# Reading a nanobody's interface with a DeoR regulator

The starting design is a nanobody that lays all three CDR loops against a DeoR-family transcriptional regulator from Thermaerobacter. Every structure and outcome here is computed, and none is measured in an assay.

Target: MLAEERRRQVLQWLEEEGRVQVTEVARRLAVSPMTVRRDLERLEADGLLVRTHGGALPVGVTTPRELPYASKRARQVEAKRKIGRLAASLVRAGETVILDAGSTTLEIARHLPPRITLKVVTNDLLIARELADREGIDVYLTGGQVRQGVYSLQGPETEAYLRATHVDRAFLGADGVDAVYGLSTTNRQKAPVKQAMLAAAERTYVVADHSKLGRRAFARFAGIGEVGALICDDQARDACASQLAALEEAGLEVLLAT

Starting nanobody: QGQLVESGGGLVQPGGSLRLSCADAGDNFGVHSHAWYRQAPGKERELVARIYSTERTRYADFVKGRFTISRDNAKSTLYLQMNSLKPEDTAMYYCARRELYKRYRQSEYWGQGTRVTVSA

Co-folded model of the target and the binder:
């Protein structure tokens, strides 16, 4: 198992179980306790957990903060795969599609059918790279400024590109999805880009795993009524029942990926 | 965009039951929410029940446990089981599918309706 895969597994257990212990993780992964401690040190340094004497706990819950891309990608791996599969299944051959930057939207790119013909517009360097070798997919990478550590393009050039663009579907990430506050992101400079994506598309989707429901991040970019649907993992049915009901009551269609 | 075709309406005595069906020929049946609405003569169309793509259901207050909305995704069919019918339930019943458009274009796509008459 690669070290990155091991650390993703530790984060998944932390998310699922509410805590991890060094001795138990070492046993489950068949590695030394020292190896686990080094993994926890790295994950803590990345802001993904809080170490304790014998293990780790999740970081405290307040307003979500922006994490480095590698850290975001390690969270909720299976949920993002489910979301990616469902979102990719909604895309039709011959369409033009916007894929917003993010680890969840990267899973959409990874699940596009091998022979599909598409035009894809993205502001994400990793999505563009993922699709660049795909026959049948024309990739359009926006201009703009790269954000250090997150691999997304932003700024006036990105916004202008998107304002001059019209597409069939857009899939946007969000750091918070709240029935009252709306859709939000941790970085204010991302909000204008997301707003331009919404305006460019006939059909709009926000893609977010269940951990984002009921959260309010720093920068609001849309009201619940400004997107057509939320695509979320099916864990939300049990973990977020009241948040799902509130979103539906507010008029947002919710698609649960299985 | 396929058509919605309702069936199962008819004349029934108070206290009776009917099961309405709606065949939805549209794409991706299970990803849409579906609803039953009704409209009595001279009144506005009103929601009876909705089933969301999450399978959660919502009912109008006047239903009071008498009706059950359901669907069969394999048959692309929406159902309304109506029990303990009252004369006040007499109306044209419409099937609806919510369209997944951008925010301000999120609207209902309607069937032609099926008539339910509850009278002695």
């Amino acid at each position: 198992m690669l070290a990155e895969e091991r650390r993703r597994q530790v984060l998944q257990w932390l998310e699922e179980e509410g805590r991890v212990q060094v001795t138990e993780v070492a046993r489950r992964l068949a590695v030394s306790p020292m190896t686990v401690r080094r993994d926890l040190e790295r994950l803590e340094a990345d802001g993904l957990l809080v170490r304790t004497h014998g293990g780790a706990l999740p970081v405290g819950v307040t307003t979500p903060r922006e994490l480095p891309y590698a850290s975001k990608r390690a969270r909720q791996v299976e949920a993002k795969r489910k979301i990616g599969r469902l979102a990719a299944s909604l895309v039709r051959a011959g369409e033009t599609v916007i894929l917003d930057a993010g680890s969840t939207t990267l899973e959409i790119a990874r699940h596009l059918p091998p022979r599909i013909t598409l035009k894809v517009v993205t502001n994400d360097l990793l999505i563009a790279r993922e699709l660049a070798d795909r026959e049948g997919i024309d990739v359009y990478l926006t201009g703009g400024q790269v954000r250090q550590g997150v691999y997304s393009l932003q700024g006036p050039e990105t916004e202008a590109y998107l304002r001059a663009t019209h597409v069939d579907r857009a899939f946007l990430g969000a750091d918070g999805v709240d029935a009252v506050y709306g859709l939000s992101t941790t970085n204010r400079q991302k909000a204008p880009v997301k707003q331009a994506m919404l305006a460019a598309a006939e059909r709009t989707y926000v893609v977010a795993d269940h951990s984002k429901l009921g959260r309010r991040a720093f920068a609001r970019f849309a009201g619940i009524g400004e997107v057509g649907a939320l695509i979320c993992d099916d864990q939300a049915r049990d973990a977020c029942a009241s948040q799902l009901a509130a979103l539906e009551e507010a008029g947002l269609e919710v698609l649960l990926a299985t | 965009q396929g058509q919605l075709v309702e069936s199962g309406g008819g004349l029934v005595q108070p206290g009776g039951s009917l099961r309405l069906s709606c065949a939805d020929a549209g794409d991706n049946f299970g990803v849409h929410s579906h609803a039953w609405y009704r409209q009595a003569p001279g009144k506005e169309r009103e929601l009876v029940a909705r089933i969301y793509s999450t399978e959660r259901t919502r009912y109008a207050d006047f239903v009071k446990g008498r009706f059950t909305i359901s669907r069969d995704n394999a048959k692309s069919t929406l159902y309304l089981q109506m029990n303990s019918l009252k004369p006040e339930d007499t109306a044209m019943y419409y099937c609806a599918r919510r369209e997944l458009y951008k925010r301000y274009r999120q609207s209902e796509y309607w069937g032609q309706g099926t008539r339910v008459t509850v009278s002695a």

Numbering is sequential along each chain, with no antibody scheme, and replacements are always in the nanobody. Its CDR1 and CDR3 meet at target Glu253, on a strand. CDR2 faces the target's acidic helix residues Glu248 and Glu249, while CDR3 extends to target Glu202, Arg203 and Glu226. Each step modifies the incumbent, the best design so far.

## The CDR2 and CDR3 surfaces

Q: Do Ser53 to Ala, Leu100 to Ile and Gln106 to Asn increase affinity?

A: Yes, predicted affinity improves, making this the incumbent. In CDR3, Ile100 keeps leucine's contact with target Glu253, adds Tyr205, Gly228 and Ala229, and makes a backbone hydrogen bond to Arg203. Asn106 hydrogen-bonds to the backbone of target Gly228, which glutamine only grazed. These gains may outweigh CDR2's Ala53 losing serine's bond to target Val254.

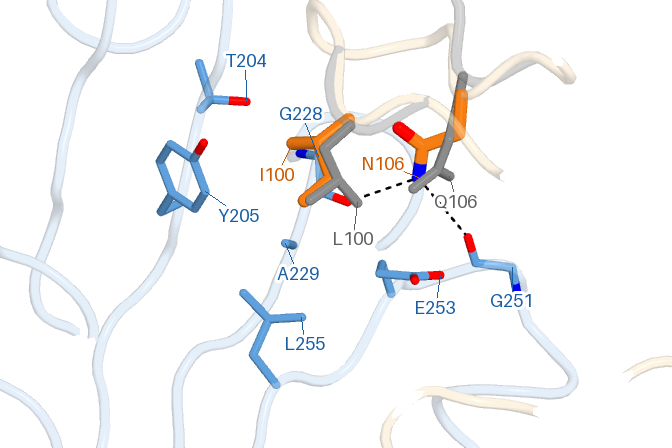
Leu100 to Ile and Gln106 to Asn near target Tyr205, Gly228 and Glu253, with old side chains gray, new ones orange and target residues blue. In every panel, a dashed line is a polar contact in that particular model; the text counts only contacts that most of the models share.

Q: True or false: Asn28 to Val, Arg56 to Lys and Tyr104 to Asn strengthen binding.

A: False; predicted binding gets far weaker. CDR1's Val28 gains contact with target Leu90, and position 104 stays peripheral. Lys56 keeps its charge but loses arginine's salt bridges to target Glu248 and Glu249, suggesting that reach matters. Some CDR3 packing also disappears.

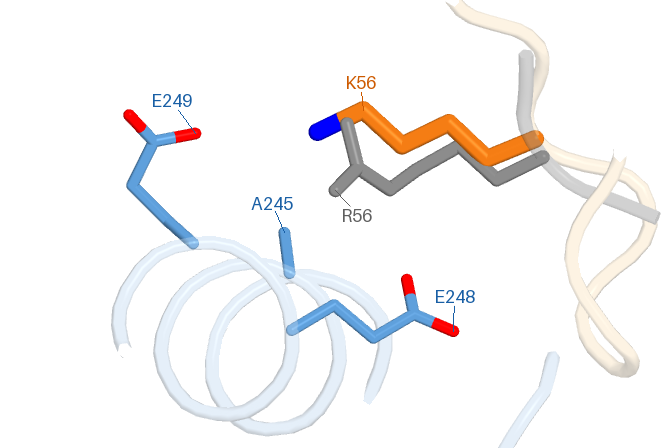
Arg56 to Lys beside target Ala245, Glu248 and Glu249.

Q: Which binds more strongly, the incumbent or a variant with Tyr52 to Lys and Lys102 to Arg?

A: The incumbent, by a wide predicted margin. Its Tyr52 rests against target Glu248, and its Lys102 pairs backbones with target Glu202. The variant cannot be placed reliably, so its contacts are unknown.

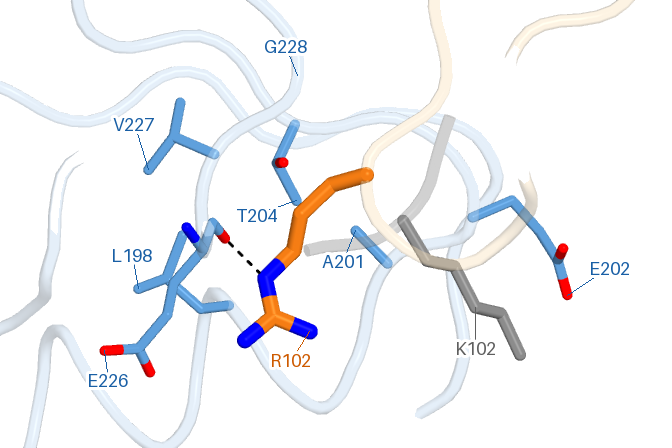
Lys102 to Arg near target Ala201, Glu202 and Thr204.

Q: What do Tyr101 to Asn and Lys102 to His mean for target engagement?

A: Probably little change, by prediction, so the incumbent stays. Position 101 remains in faint contact. His102 keeps the backbone bond to target Glu202 and adds contacts with Leu198 and Thr204, perhaps offset by nanobody Arg103 losing its packing against target Glu226.

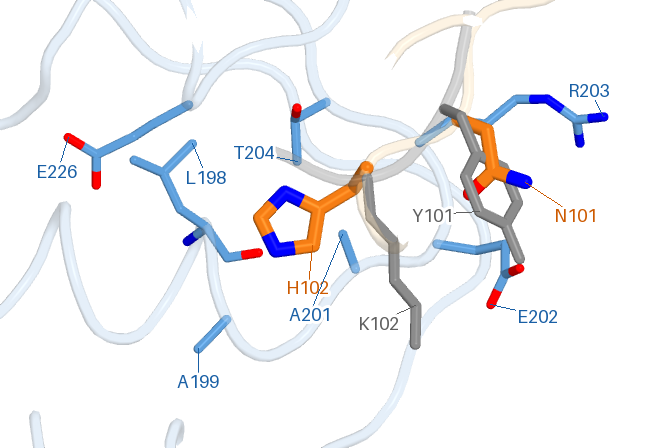
Tyr101 to Asn and Lys102 to His near target Leu198, Glu202 and Thr204.

Q: Gain, loss or no change from Lys102 to Gln and Asn106 to Tyr?

A: A large predicted loss, with no dependable bound arrangement. Tyrosine may be too bulky where Asn106 bonds to target Gly228, though removing lysine's charge beside target Glu202 could also contribute.

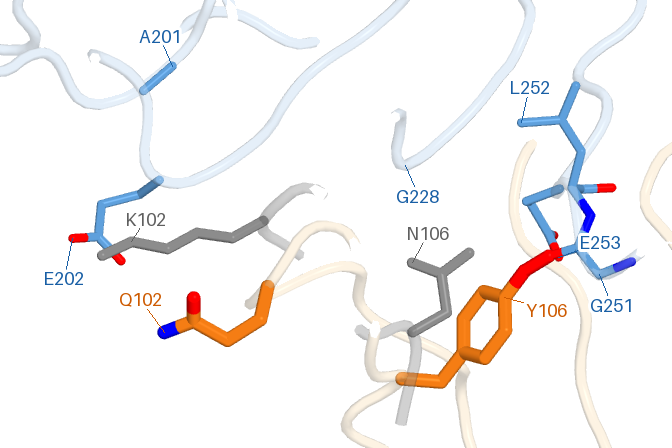
Lys102 to Gln and Asn106 to Tyr near target Glu202 and Gly228.

## Position 33 and the middle of CDR3

Q: How does a variant with Ser33 to Val and Glu99 to Ile bind?

A: Much more weakly than the incumbent, in the prediction. CDR1's Ser33 hydrogen-bonds to target Glu253 through backbone and side chain, whereas nanobody Glu99 only brushes target Arg203. Valine lacks the hydroxyl, but the variant's uncertain placement leaves the cause open.

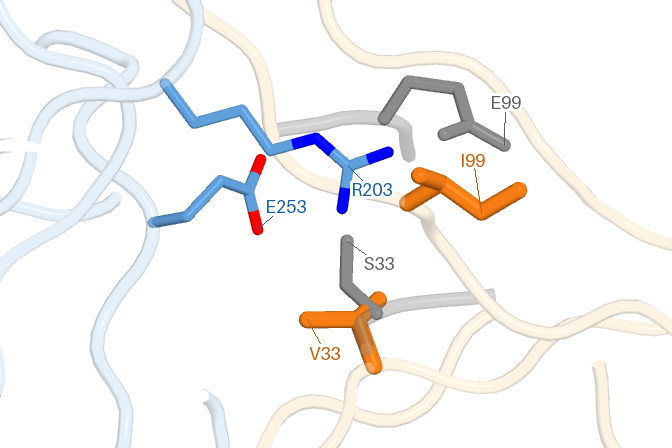
Ser33 to Val and Glu99 to Ile near target Arg203 and Glu253.

Q: Are Ser33 to Asp and Tyr104 to Asn a gain-of-affinity pair?

A: No, predicted affinity falls sharply, and no clear binding geometry emerges. Aspartate would put a negative charge beside target Glu253, plausibly repelling serine's partner. Nanobody Tyr104 only skims the target, but its replacement cannot be excluded as a cause.

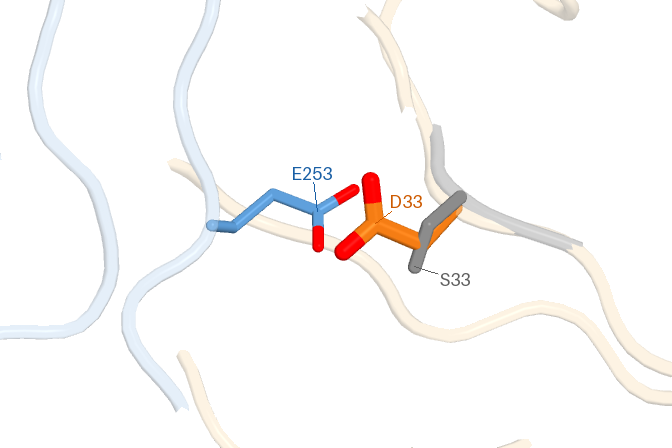
Ser33 to Asp beside target Glu253, with the variant overlaid on the earlier design's pose.

Q: True or false: Lys102 to Leu and Tyr104 to Pro strengthen binding.

A: False; computed binding is far weaker, and the new contacts are unresolved. Leucine removes a positive charge near target Glu202, while proline restricts the backbone and may distort CDR3.

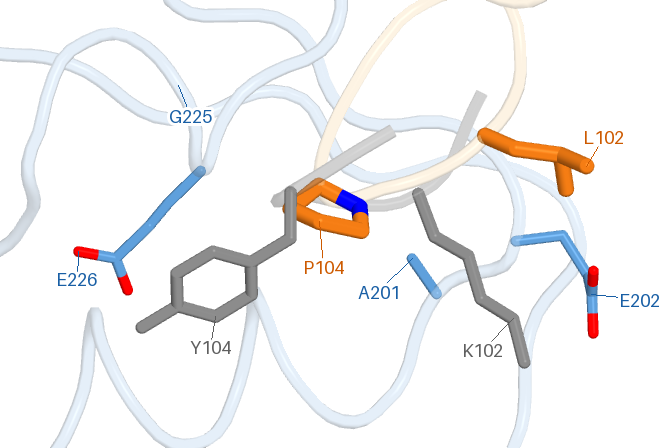
Lys102 to Leu and Tyr104 to Pro near target Glu202, Gly225 and Glu226.

Q: How do Ser33 to Val and Tyr101 to Phe rank against the incumbent?

A: The incumbent is predicted to bind far more strongly. Both replacements remove a hydroxyl, and the variant has no trustworthy placement. Both Val33 variants fare badly, hinting that a branched side chain fits poorly against target Glu253, although neither isolates it.

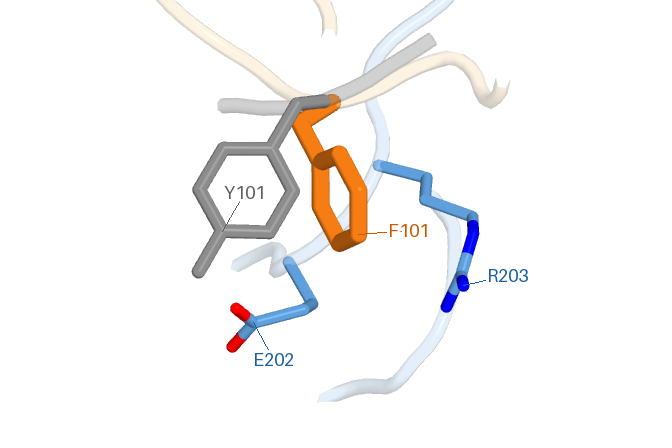
Tyr101 to Phe near target Glu202 and Arg203.

Q: What is the consequence of Ser33 to Ala and Arg103 to Gly for engagement?

A: Stronger engagement is predicted, and both carry forward. Yet Ala33 loses the hydrogen bonds to target Glu253, and Gly103 gives up a salt bridge to target Glu226. Elsewhere, nanobody Tyr101 gains backbone pairing with target Thr204 as Lys102 loses its own with target Glu202, and nanobody Thr54 bonds to target Arg237. Glycine's flexibility may let CDR3 resettle.

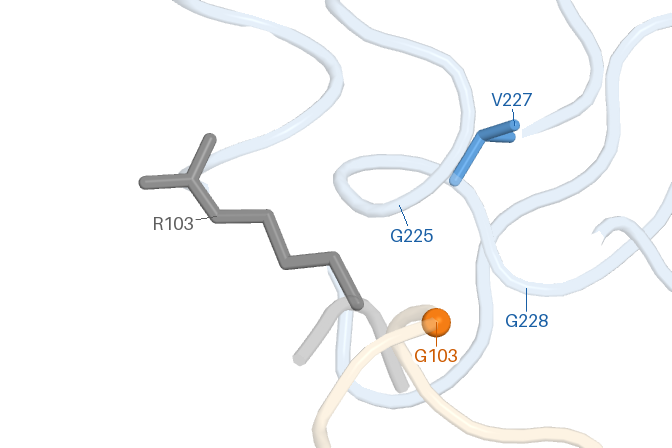
Arg103 to Gly near target Gly225, Val227 and Gly228, with the old nanobody overlaid on the new pose.

## Around the acidic helix and the strands

Q: Gain, loss or no change from Tyr52 to Leu, Arg98 to Asn and Gly103 to Glu?

A: A steep predicted loss, without a credible docked structure. The replacements remove the ring against target Glu248, the charge that pairs with target Glu253, and glycine's freedom. Any of these could matter.

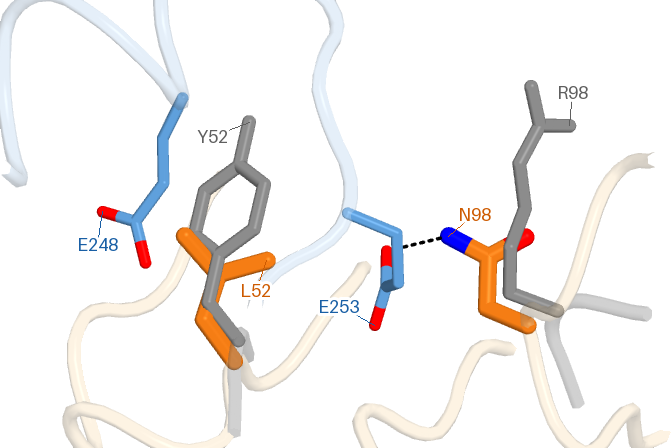
Tyr52 to Leu and Arg98 to Asn near target Glu248 and Glu253.

Q: How does binding compare after Tyr52 to Arg, Glu99 to Asp and Ile100 to Trp?

A: It is predicted to be much weaker. The new contacts are uncertain, but tryptophan may overfill Ile100's niche by target Tyr205, and aspartate may fall short of the salt bridge Glu99 now makes with target Arg203. Tyr52's ring is also gone.

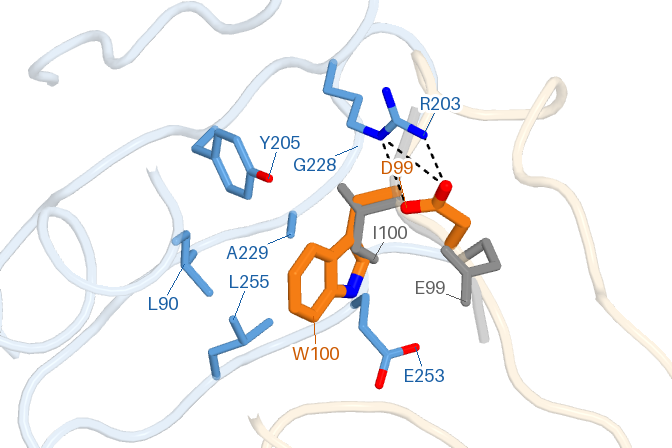
Ile100 to Trp and Glu99 to Asp near target Arg203, Tyr205 and Ala229.

Q: Do Asp27 to Gln and Thr54 to Val raise affinity?

A: No, they greatly reduce predicted affinity, leaving the orientation in doubt. Glutamine lacks the charge behind Asp27's salt bridge to target Arg92. Valine mimics Thr54's shape but cannot supply its hydroxyl's bond to target Glu248.

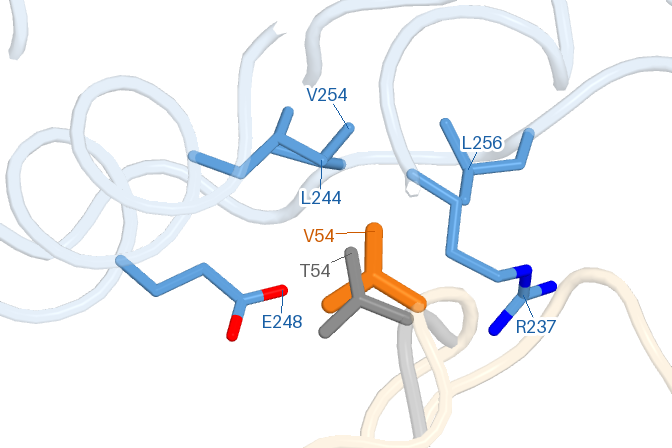
Thr54 to Val among target Arg237, Glu248 and Leu256.

Q: True or false: Tyr101 to Arg and Asn106 to Phe tighten binding.

A: False; modelled binding weakens drastically, with no convincing fit. Tyr101 now lies against target Arg203 and hydrogen-bonds to it, so an arginine there may be repelled. Phenylalanine cannot reproduce Asn106's side-chain bond to target Gly228.

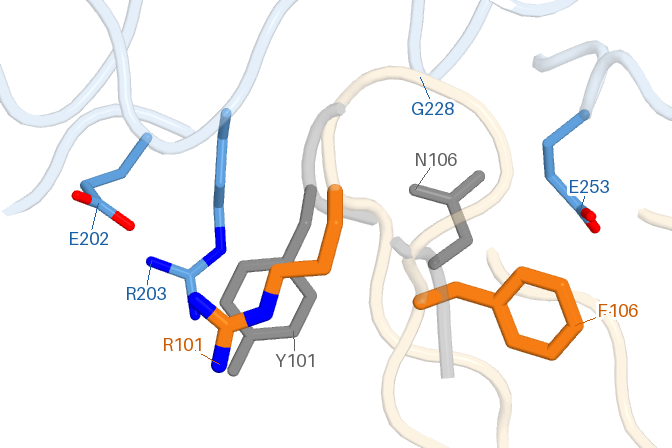
Tyr101 to Arg and Asn106 to Phe near target Arg203 and Gly228.

Q: Which binds better, the incumbent or a variant with Arg56 to Gly and Tyr104 to Pro?

A: The prediction strongly favors the incumbent. The variant's contacts cannot be read, but glycine cannot form Arg56's salt bridges to target Glu248 and Glu249. Proline may also disrupt the backbone bond Tyr104 now shares with target Gly225.

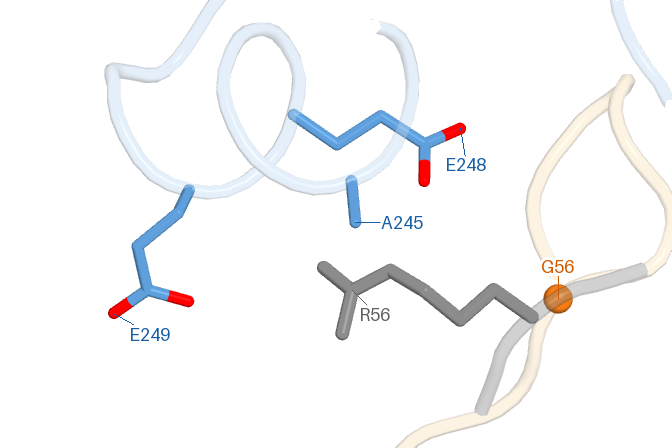
Arg56 to Gly beside target Ala245, Glu248 and Glu249.

## CDR1 beside target Glu253

Q: What do Ala33 to Ser and His34 to Met do to engagement?

A: Predicted engagement is far stronger, and this becomes the incumbent. Ser33 restores the hydrogen bonds to target Glu253. Nanobody Asn28 engages target Leu86 and Ser89, and nanobody Val31 pairs backbones with target Leu256, although Val31 and Thr54 shed some packing. Neither histidine nor methionine at 34 holds a lasting target contact, so any contribution is probably indirect.

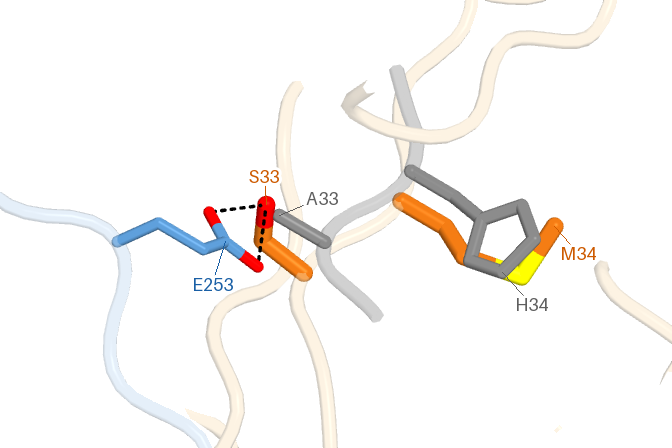
Ala33 to Ser and His34 to Met, shown with target Glu253.

## The whole interface

The best design carries His34 to Met, Ser53 to Ala, Leu100 to Ile, Arg103 to Gly and Gln106 to Asn. It is predicted to bind far better than the start, with a confidently modelled interface.

Final nanobody: QGQLVESGGGLVQPGGSLRLSCADAGDNFGVHSMAWYRQAPGKERELVARIYATERTRYADFVKGRFTISRDNAKSTLYLQMNSLKPEDTAMYYCARREIYKGYRNSEYWGQGTRVTVSA

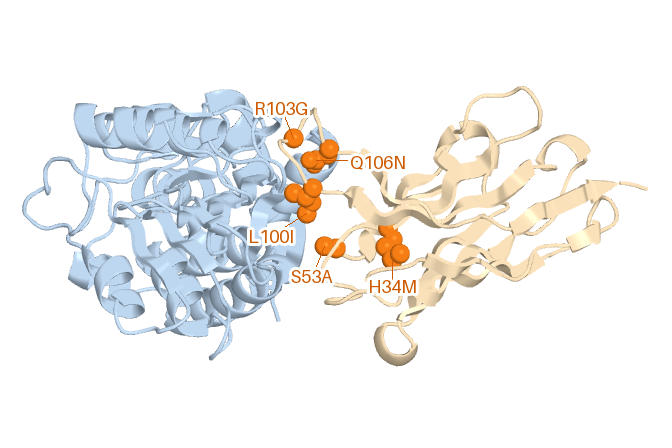
The final complex, with the target pale blue, the nanobody pale orange and side chains that differ from the start as orange spheres.

What does this target want? Because replacements come in groups, preferences at single positions are inferences.

At the target's acidic Glu248, Glu249 and Glu253, the predictions favor arginines at nanobody positions 56 and 98, small hydroxyl side chains at 33 and 54, and tyrosine at 52. Alanine is tolerated at 33 alongside Gly103, but the best design has serine, with Met34 beside it.

In CDR3, they favor a compact hydrophobic Ile100 against target Tyr205 and Ala229, acidic Glu99 and aromatic Tyr101 at target Arg203, flexible Gly103, and a short polar Asn106 at target Gly228. Backbone pairing with target strand residues Thr204 and Leu256 also accompanies the gains.

The predictions disfavor combinations that put valine or aspartate at 33, proline at 104, or large rings at 100 or 106, and those that replace Tyr52, Thr54, Arg56 or Arg98. Even keeping the charge with lysine at 56 does not preserve the modelled salt bridges.